# Nanobody contacts with the bacterial UPF0102 protein A2Y95_13105

The site on the bacterial UPF0102 protein A2Y95_13105 posed a problem of mixed chemistry. Nonpolar side chains from helix and strand lay among arginines and polar loop groups, so a binder had to shield hydrocarbon from water without leaving charges or hydrogen-bonding groups unsatisfied. The binder was a 117-residue nanobody. Every structure and binding outcome described here came from computational prediction, and none was measured.

Target sequence: MRRRTGATGEALARRALEREGYRVLSCNYRCRYGEVDLVAEERGIIAFVEVKTRRGGAFGLPALAVTRAKRGRMIRVALHYLATNRLTGVTARFDVVSVIASSEGWKVEILRNAFSVEEGG

Starting nanobody sequence: QVQLQESGGGLVQAGGSLRLSCAASGSISSFNYLGWYRQAPGKQRELVAVIILGEIDYADSVKGRFTISRDNAKNTVYLQMDSLRPEDTAVYYCNAARLGYVYYDYWGQGTQVTVSS

Modelled complex:
């Protein structure tokens, strides 16, 4: 039932992002540090996007949370993308797109700035 | 505006060792990416070793022979190179990057390492 690739969920997320003015730069970006579902640009900001599919009726914002381990992987992938594309001086952001299945179809919600890079020692 | 300066390169016989240093003109404690790259004549620049979000990674070709480390108090990144081979001959570059809201990176000028057979 739930897709391994999340292909339908990612397609829905892409369409929603494009409707909101994002330009998708890469789908399923992979490198040695992990993967990110979408890389997109919105008004000069590069967004690294996690797509989450869930069933309707779920409570609260915790269902949209990105785990600490996943956040670390996404930040490493973002560093690799930015370095590889020589994007010094660019603002970057981490977004979540929630794709919610319900009896009435699919709802897609965009959470901008779902988490920030935390500096650790 | 952080400046990076590599040192410690030179000529060494195969099997020998060198230690490269990369001195930063400012604090490196806020950088979440510190790395060494190399470029041999006619080849693309390749990653050799990196400290990324505090975790260390190496190119397969140098694993077990090279060691990256950092000293935040001295604002210096090191590359200890042991069991050197002629194939390690290259210009070695230090790279430092930080991602907060804005991504910045900095590069050194490079230091030549030549490994003779």
């Amino acid at each position: 039932m739930r897709r391994r690739t999340g292909a339908t969920g990612e397609a829905l997320a892409r369409r929603a992002l494009e409707r909101e003015g994002y330009r998708v730069l890469s789908c399923n970006y992979r490198c040695r540090y992990g993967e990110v579902d979408l890389v997109a640009e919105e008004r000069g900001i590069i967004a690294f996007v996690e797509v989450k599919t869930r069933r309707g009726g779920a409570f609260g914002l915790p269902a949209l949370a990105v785990t600490r381990a996943k956040r670390g992987r996404m930040i490493r992938v973002a560093l690799h993308y930015l370095a590889t594309n020589r994007l010094t001086g660019v603002t970057a952001r981490f977004d979540v797109v929630s794709v919610i299945a319900s009896s009435e179809g699919w709802k897609v919600e965009i959470l901008r700035n779902a988490f920030s890079v935390e500096e650790g020692g | 505006q952080v400046q990076l300066q590599e040192s410690g390169g030179g000529l060494v016989q195969a099997g020998g060792s060198l230690r490269l240093s990369c001195a930063a003109s400012g604090s490196i404690s806020s950088f979440n990416y510190l790395g060494w790259y190399r470029q041999a004549p006619g080849k693309q620049r390749e990653l050799v070793a990196v400290i990324i979000l505090g975790e260390i990674d190496y190119a397969d070709s140098v694993k077990g022979r090279f060691t990256i480390s950092r000293d935040n108090a001295k604002n210096t990144v090191y590359l200890q190179m042991d069991s050197l081979r002629p194939e390690d001959t290259a210009v070695y570059y230090c790279n430092a990057a930080r991602l907060g809201y804005v991504y910045y990176d900095y590069w050194g000028q490079g230091t030549q390492v030549t490994v003779s057979s």

Residues were numbered sequentially along each chain, without an antibody numbering scheme. Each mutant was made from the best design so far, called the template, and compared with it. All replacements were in the binder.

## CDR2 and the surrounding contacts

When Ile52Trp, Asp57Trp, Leu99Val and Val102Trp were introduced, the predicted complex was far weaker, and the template was kept. Binder Ile52 had rested against target Tyr33, Arg76 and Leu79, and binder Asp57 had formed a salt bridge with target Arg32. In CDR3, Leu99 had reached target Leu79, Leu82, Phe94 and Val117, while Val102 lay on target Gly89. The mutant could not be placed reliably. The tryptophans may have crowded the interface as valine shortened a nonpolar contact, but these effects could not be separated.

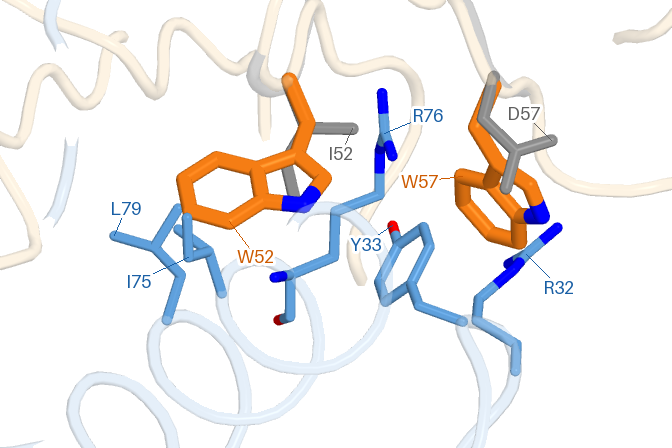
Ile52Trp and Asp57Trp overlaid on the template pose near target Arg32, Tyr33, Arg76 and Leu79, with old side chains gray, new ones orange and target residues blue. These views use one predicted model apiece and draw its polar contacts as dashes; some don't hold up in repeat predictions, and the text doesn't count them.

With Asp57Ser, predicted affinity stayed about where it was, and the replacement was not adopted. Serine gave up the salt bridge to target Arg32 but packed against target Tyr33 and hydrogen-bonded to it. The exchange appeared roughly even, suggesting that a negative charge was dispensable here.

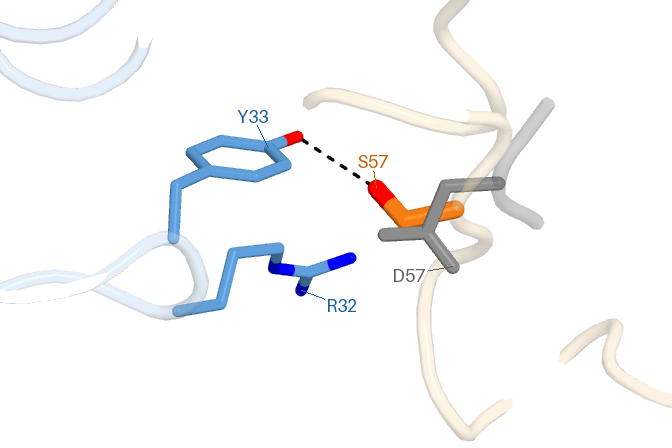
Asp57Ser beside target Arg32 and Tyr33.

If the binder carried Asn32Arg, Glu55Gly, Tyr104Trp and Asp105Arg, binding was expected to weaken greatly, so the template stood. Binder Asn32 and Tyr104 had only grazed the target. Binder Glu55, however, had formed a salt bridge with target Arg76, and binder Asp105 a backbone hydrogen bond with target Thr88. No dependable pose emerged. Removing two acids and adding two arginines plausibly suited this arginine-rich site poorly.

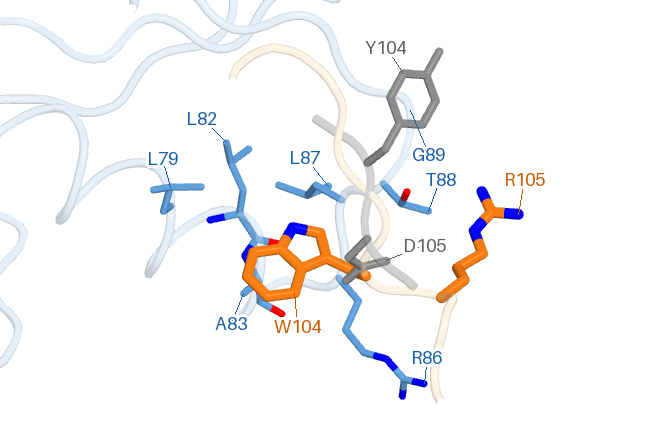
Asp105Arg and Tyr104Trp overlaid on the template pose near target Arg86, Leu87, Thr88 and Gly89.

## CDR3 at the helix and loop, and the edge of CDR1

When Val50Asp, Tyr103Glu and Tyr104Leu were introduced, the modelled complex was much weaker, and the mutant was set aside. Binder Val50 and Tyr104 had made only marginal contact. Binder Tyr103 had covered target Leu79, Leu82, Ala83, Leu87 and Thr88, with its backbone hydrogen-bonded to those of target Gly89 and Val90. The mutant had no trustworthy placement. A carboxylate facing that largely nonpolar surface was a likely cost, although the other replacements could have contributed.

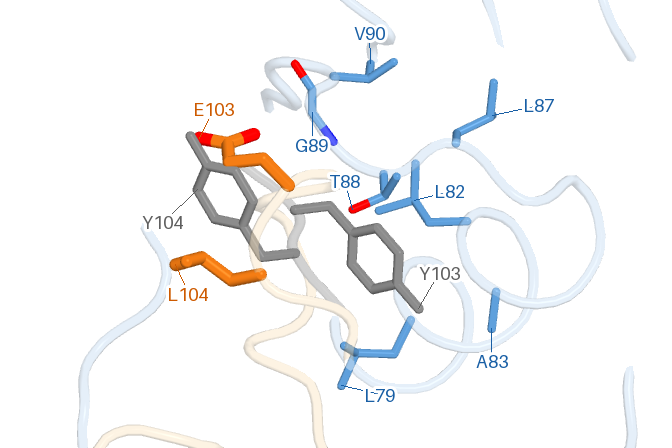
Tyr103Glu and Tyr104Leu overlaid on the template pose near target Leu79, Leu82, Ala83 and Thr88.

With Ser30Asn, computed affinity was essentially unchanged, and the template retained serine. Neither side chain made lasting contact with the target, which probably explained the indifference of this CDR1 position.

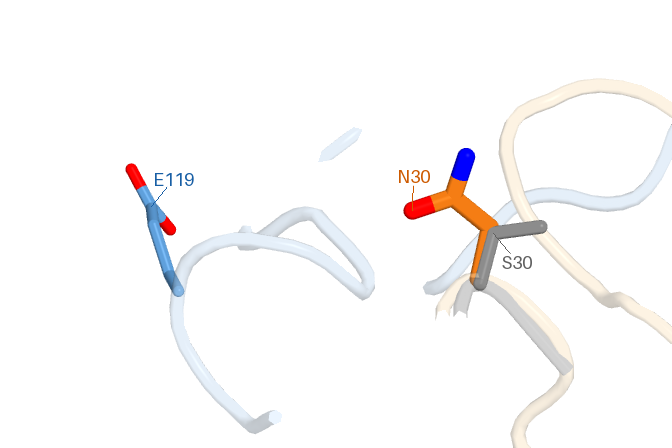
Ser30Asn shown with target Glu119.

If Tyr103Arg was introduced alone, binding was predicted to weaken sharply, and tyrosine was retained. Without the ring that had covered target Leu79, Leu82 and Ala83, the binder found no convincing pose. This single replacement showed that the position itself was sensitive. Arginine has a long hydrocarbon stem, but its charged tip was presumably costly to strip of water against this patch.

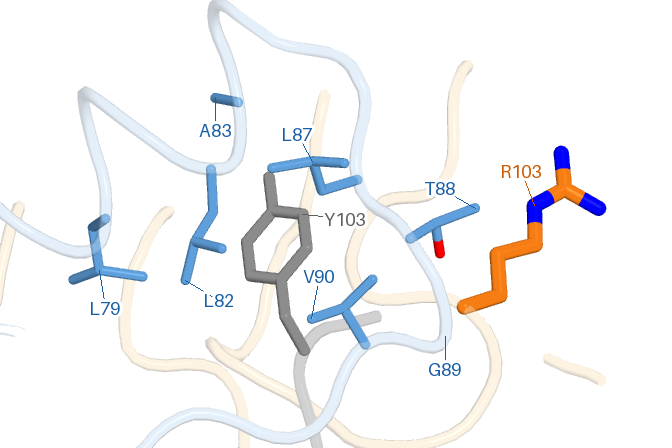
Tyr103Arg overlaid on the template pose near target Leu79, Leu82, Ala83 and Leu87.

## The face of the target helix

When Asn32Gln, Leu53Ile, Asp57Ser and Tyr103Phe were introduced, the predicted complex was tighter, and this mutant became the template. Binder Gln32 settled on target Leu79, which the shorter asparagine had only brushed. Binder Ile53 kept the contacts with target Ile75 and Arg76, adding packing on Leu79 and a backbone hydrogen bond to Arg76. Binder Ser57 traded the salt bridge for packing on target Arg32 and Tyr33 and a hydrogen bond to the latter.

Binder Phe103 preserved the tyrosine's backbone bonds and its packing, except against target Thr88. Elsewhere, binder Leu99 exchanged target Leu79 for Ala92, and binder Asp105 lost its backbone bond to target Thr88. Fuller coverage of the helix by CDR1 and CDR2 may have helped, but no single replacement could be credited.

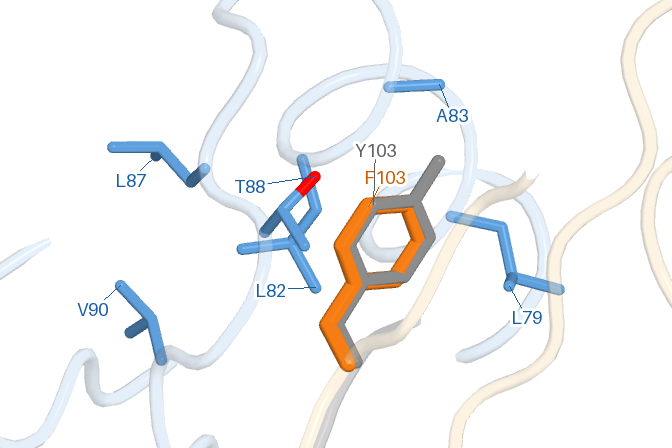
Tyr103Phe beside target Leu79, Leu82, Ala83, Leu87 and Thr88.

With Ile52Phe, Gly100Thr and Val102Ile, predicted affinity fell steeply, and none was carried forward. Binder Phe52 still met target Tyr33, Arg76 and Leu79, but lacked isoleucine's contact with His80 and backbone hydrogen bond to Arg76. Binder Tyr33 lost target Leu79 and Ala83, and binder Ile53 lost target Ile75, although binder Leu99 regained target Leu79. Contacts at binder positions 100 and 102 were unchanged. One reading was that the larger ring at 52 displaced its neighbours from the helix.

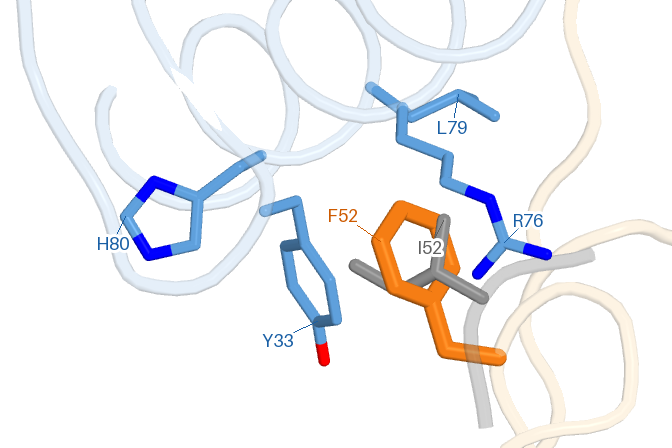
Ile52Phe beside target Tyr33, Arg76, Leu79 and His80.

## CDR3 along the target loop and strand

If the binder carried Asp105Glu, binding was expected to improve, and the replacement entered the template. Aspartate had hydrogen-bonded to target Thr88, whereas glutamate made a backbone hydrogen bond to that residue and also packed against it. Since the charge was the same, the extra methylene probably allowed a better fit against the loop.

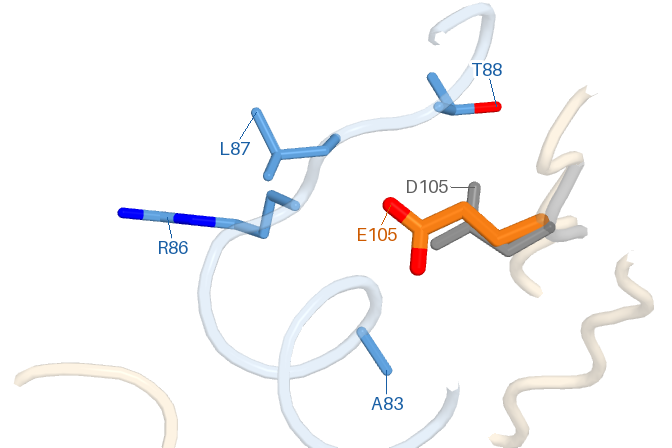
Asp105Glu beside target Ala83, Arg86, Leu87 and Thr88.

When Tyr101Gly was introduced, the modelled complex was about as tight as before, and tyrosine stayed. Both residues bonded through their backbone to the backbone of target Ala92. That interaction required no side chain, which likely explained why losing an entire ring mattered so little.

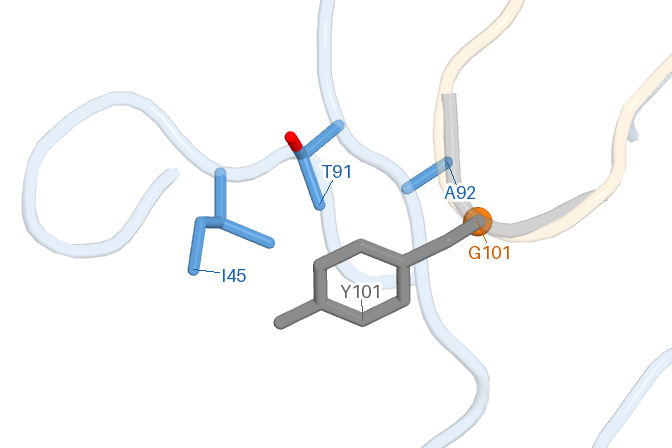
Tyr101Gly shown with target Ile45, Thr91 and Ala92.

With Gly100Leu, Val102Thr and Tyr104Thr, predicted affinity rose, and all three joined the template. Binder Leu100, like glycine, only skimmed target Val117. Packing at binder position 102 moved from target Gly89 to Val90, and position 104 lost its faint contact with target Thr88.

Target Arg86 meanwhile gained a hydrogen bond from binder framework Tyr37 and a salt bridge from binder Glu105. That glutamate still hydrogen-bonded to target Thr88, though no longer through backbone, and binder Phe103 lost a contact it had made with Thr88 in the template. CDR3 may have resettled in a way that favored engagement of the arginine, but the responsible replacement was not isolated.

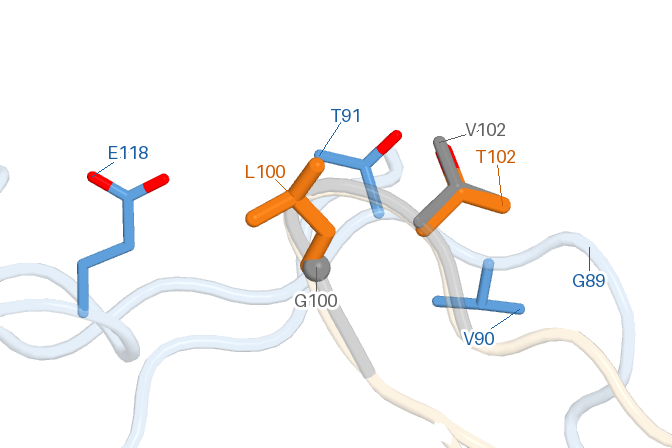
Val102Thr and Gly100Leu shown with target Gly89, Val90, Thr91 and Glu118.

## The nonpolar patch and its rim

If Tyr33Gly, Tyr101Trp and Phe103Tyr were introduced, binding was predicted to become far weaker, and the template was kept. Glycine removed the binder ring that had rested on target Leu79 and Ala83. Binder Trp101 retained the backbone bond to target Ala92, and binder Tyr103 kept phenylalanine's contacts while adding target Leu87 and Thr88. Binder Tyr37, Ile52 and Leu99 lost their respective contacts with target Arg86, His80 and Ala92. Because tyrosine had been accommodated at 103 earlier, the missing CDR1 ring was a reasonable, though unproven, cause.

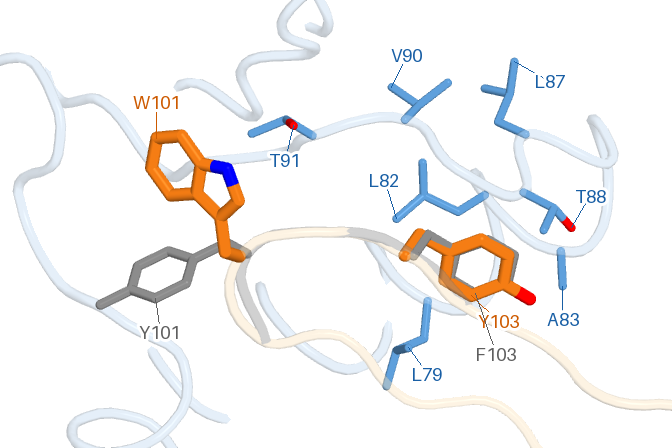
Phe103Tyr and Tyr101Trp beside target Leu79, Leu82, Ala83, Val90 and Thr91.

When Ser57Arg, Asn95Gly, Leu99Ile and Tyr101Ser were introduced, the computed complex was much weaker, and the mutant was dropped. Binder Arg57 hydrogen-bonded to the backbone of target Arg32 in place of serine's bond to target Tyr33. Binder Gly95 lost a slight contact with target Arg86, binder Ile99 exchanged target Phe94 for Ala78 and Leu79, and binder Ser101 kept its backbone bond.

Gains elsewhere included a salt bridge from binder Glu55 to target Arg76, while binder Tyr33, Tyr37 and Ile52 lost contacts with target Ala83, Arg86 and His80, respectively. These mixed changes did not clearly explain so large a decline.

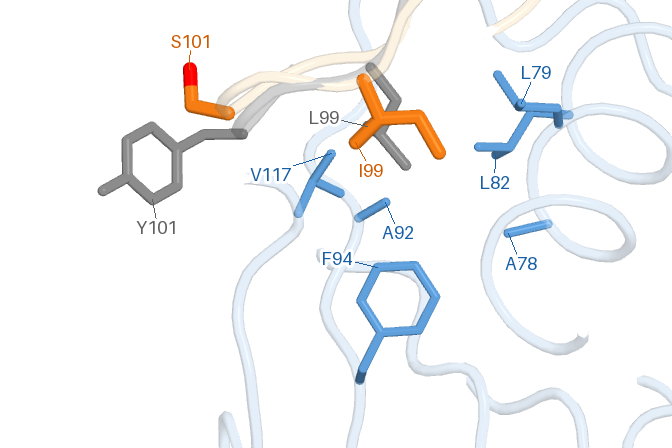
Leu99Ile and Tyr101Ser beside target Ala78, Leu79, Leu82, Ala92, Phe94 and Val117.

With Glu55Tyr, Phe103Arg and Glu105Asp, predicted affinity fell far below that of the template, which was retained. Binder Glu55 had lain against target Tyr33 and Arg76, Phe103 against the nonpolar helix face, and Glu105 against target Arg86 and Thr88. No reliable pose was obtained. The result agreed with the earlier effect of arginine alone at 103, and so said little about the other two replacements.

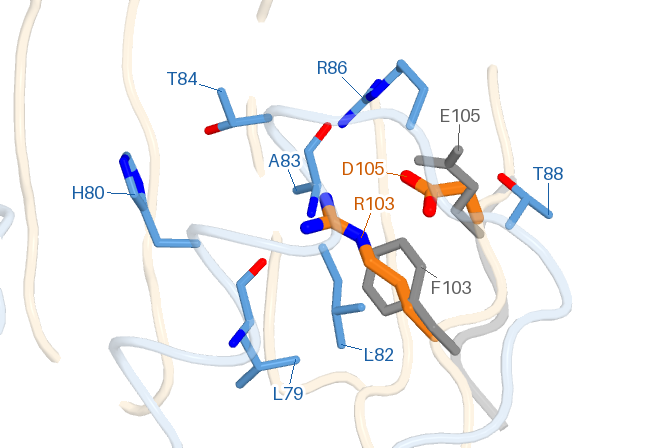
Phe103Arg and Glu105Asp overlaid on the template pose near target Leu79, Leu82, Ala83, Arg86 and Thr88.

## CDR2 beside target Arg32, Tyr33 and Arg76

If the binder carried Ser57Pro, binding was expected to weaken greatly, so serine remained. Proline touched target Arg32 and Tyr33 but could not supply serine's hydrogen bond to the tyrosine. Binder Ile52 also lost its backbone bond to target Arg76 and its contact with His80, and binder Tyr37 lost its bond to target Arg86. These wider losses suggested that proline's constrained backbone altered how the nanobody sat.

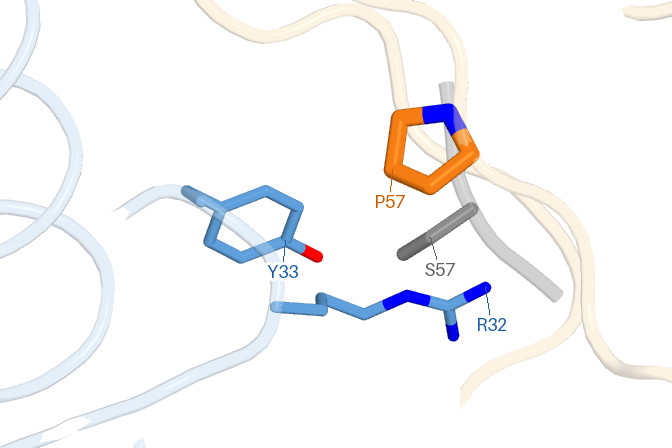
Ser57Pro beside target Arg32 and Tyr33.

When Glu55Thr was introduced, the predicted complex was little different, and glutamate was kept. In this template, binder Glu55 had packed against target Tyr33 and Arg76 without a salt bridge. Threonine maintained the tyrosine contact and hydrogen-bonded to the arginine, apparently an equivalent arrangement.

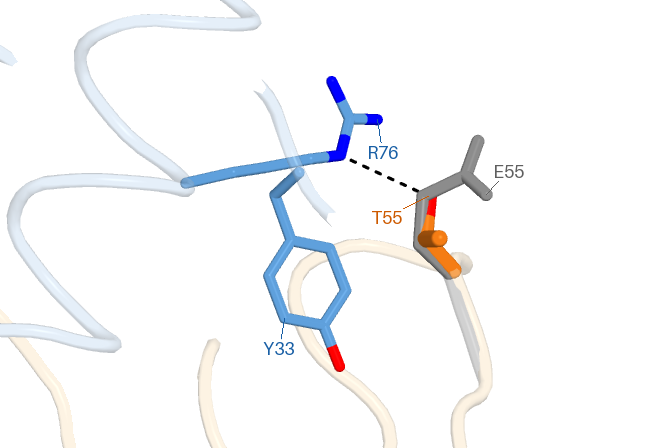
Glu55Thr beside target Tyr33 and Arg76.

## The whole interface

The best design carried Asn32Gln, Leu53Ile, Asp57Ser, Gly100Leu, Val102Thr, Tyr103Phe, Tyr104Thr and Asp105Glu. It was predicted to bind far better than the starting nanobody, and its interface was modelled with confidence.

Final nanobody sequence: QVQLQESGGGLVQAGGSLRLSCAASGSISSFQYLGWYRQAPGKQRELVAVIIIGEISYADSVKGRFTISRDNAKNTVYLQMDSLRPEDTAVYYCNAARLLYTFTEYWGQGTQVTVSS

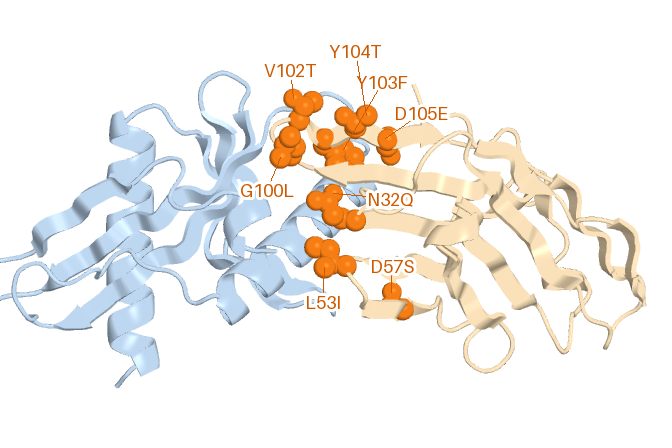
The whole final complex, with the target pale blue, the binder pale orange and side chains that differ from the start shown as orange spheres.

The predictions favored nonpolar cover over target Leu79, Leu82 and their neighbours. In the binder, this came from an aromatic ring at 103, Tyr33, isoleucines at 52 and 53, and Leu99 reaching toward target Phe94 and Val117. Backbone bonds from binder positions 101 and 103 tied CDR3 to target Gly89, Val90 and Ala92, and the side chain at 101 was dispensable.

At the rim, the predictions preferred glutamate to aspartate at binder position 105, where it joined framework Tyr37 and Trp107 around target Arg86. Binder position 55 accepted glutamate or threonine, and 57 accepted aspartate or serine, so neither appeared to need a charge. The clearest choices to avoid were arginine at 103 and proline at 57, each tested alone. Glutamate at 103, large rings at 52, removal of binder Tyr33 and additional arginines were also disfavored, but only in combination with other replacements.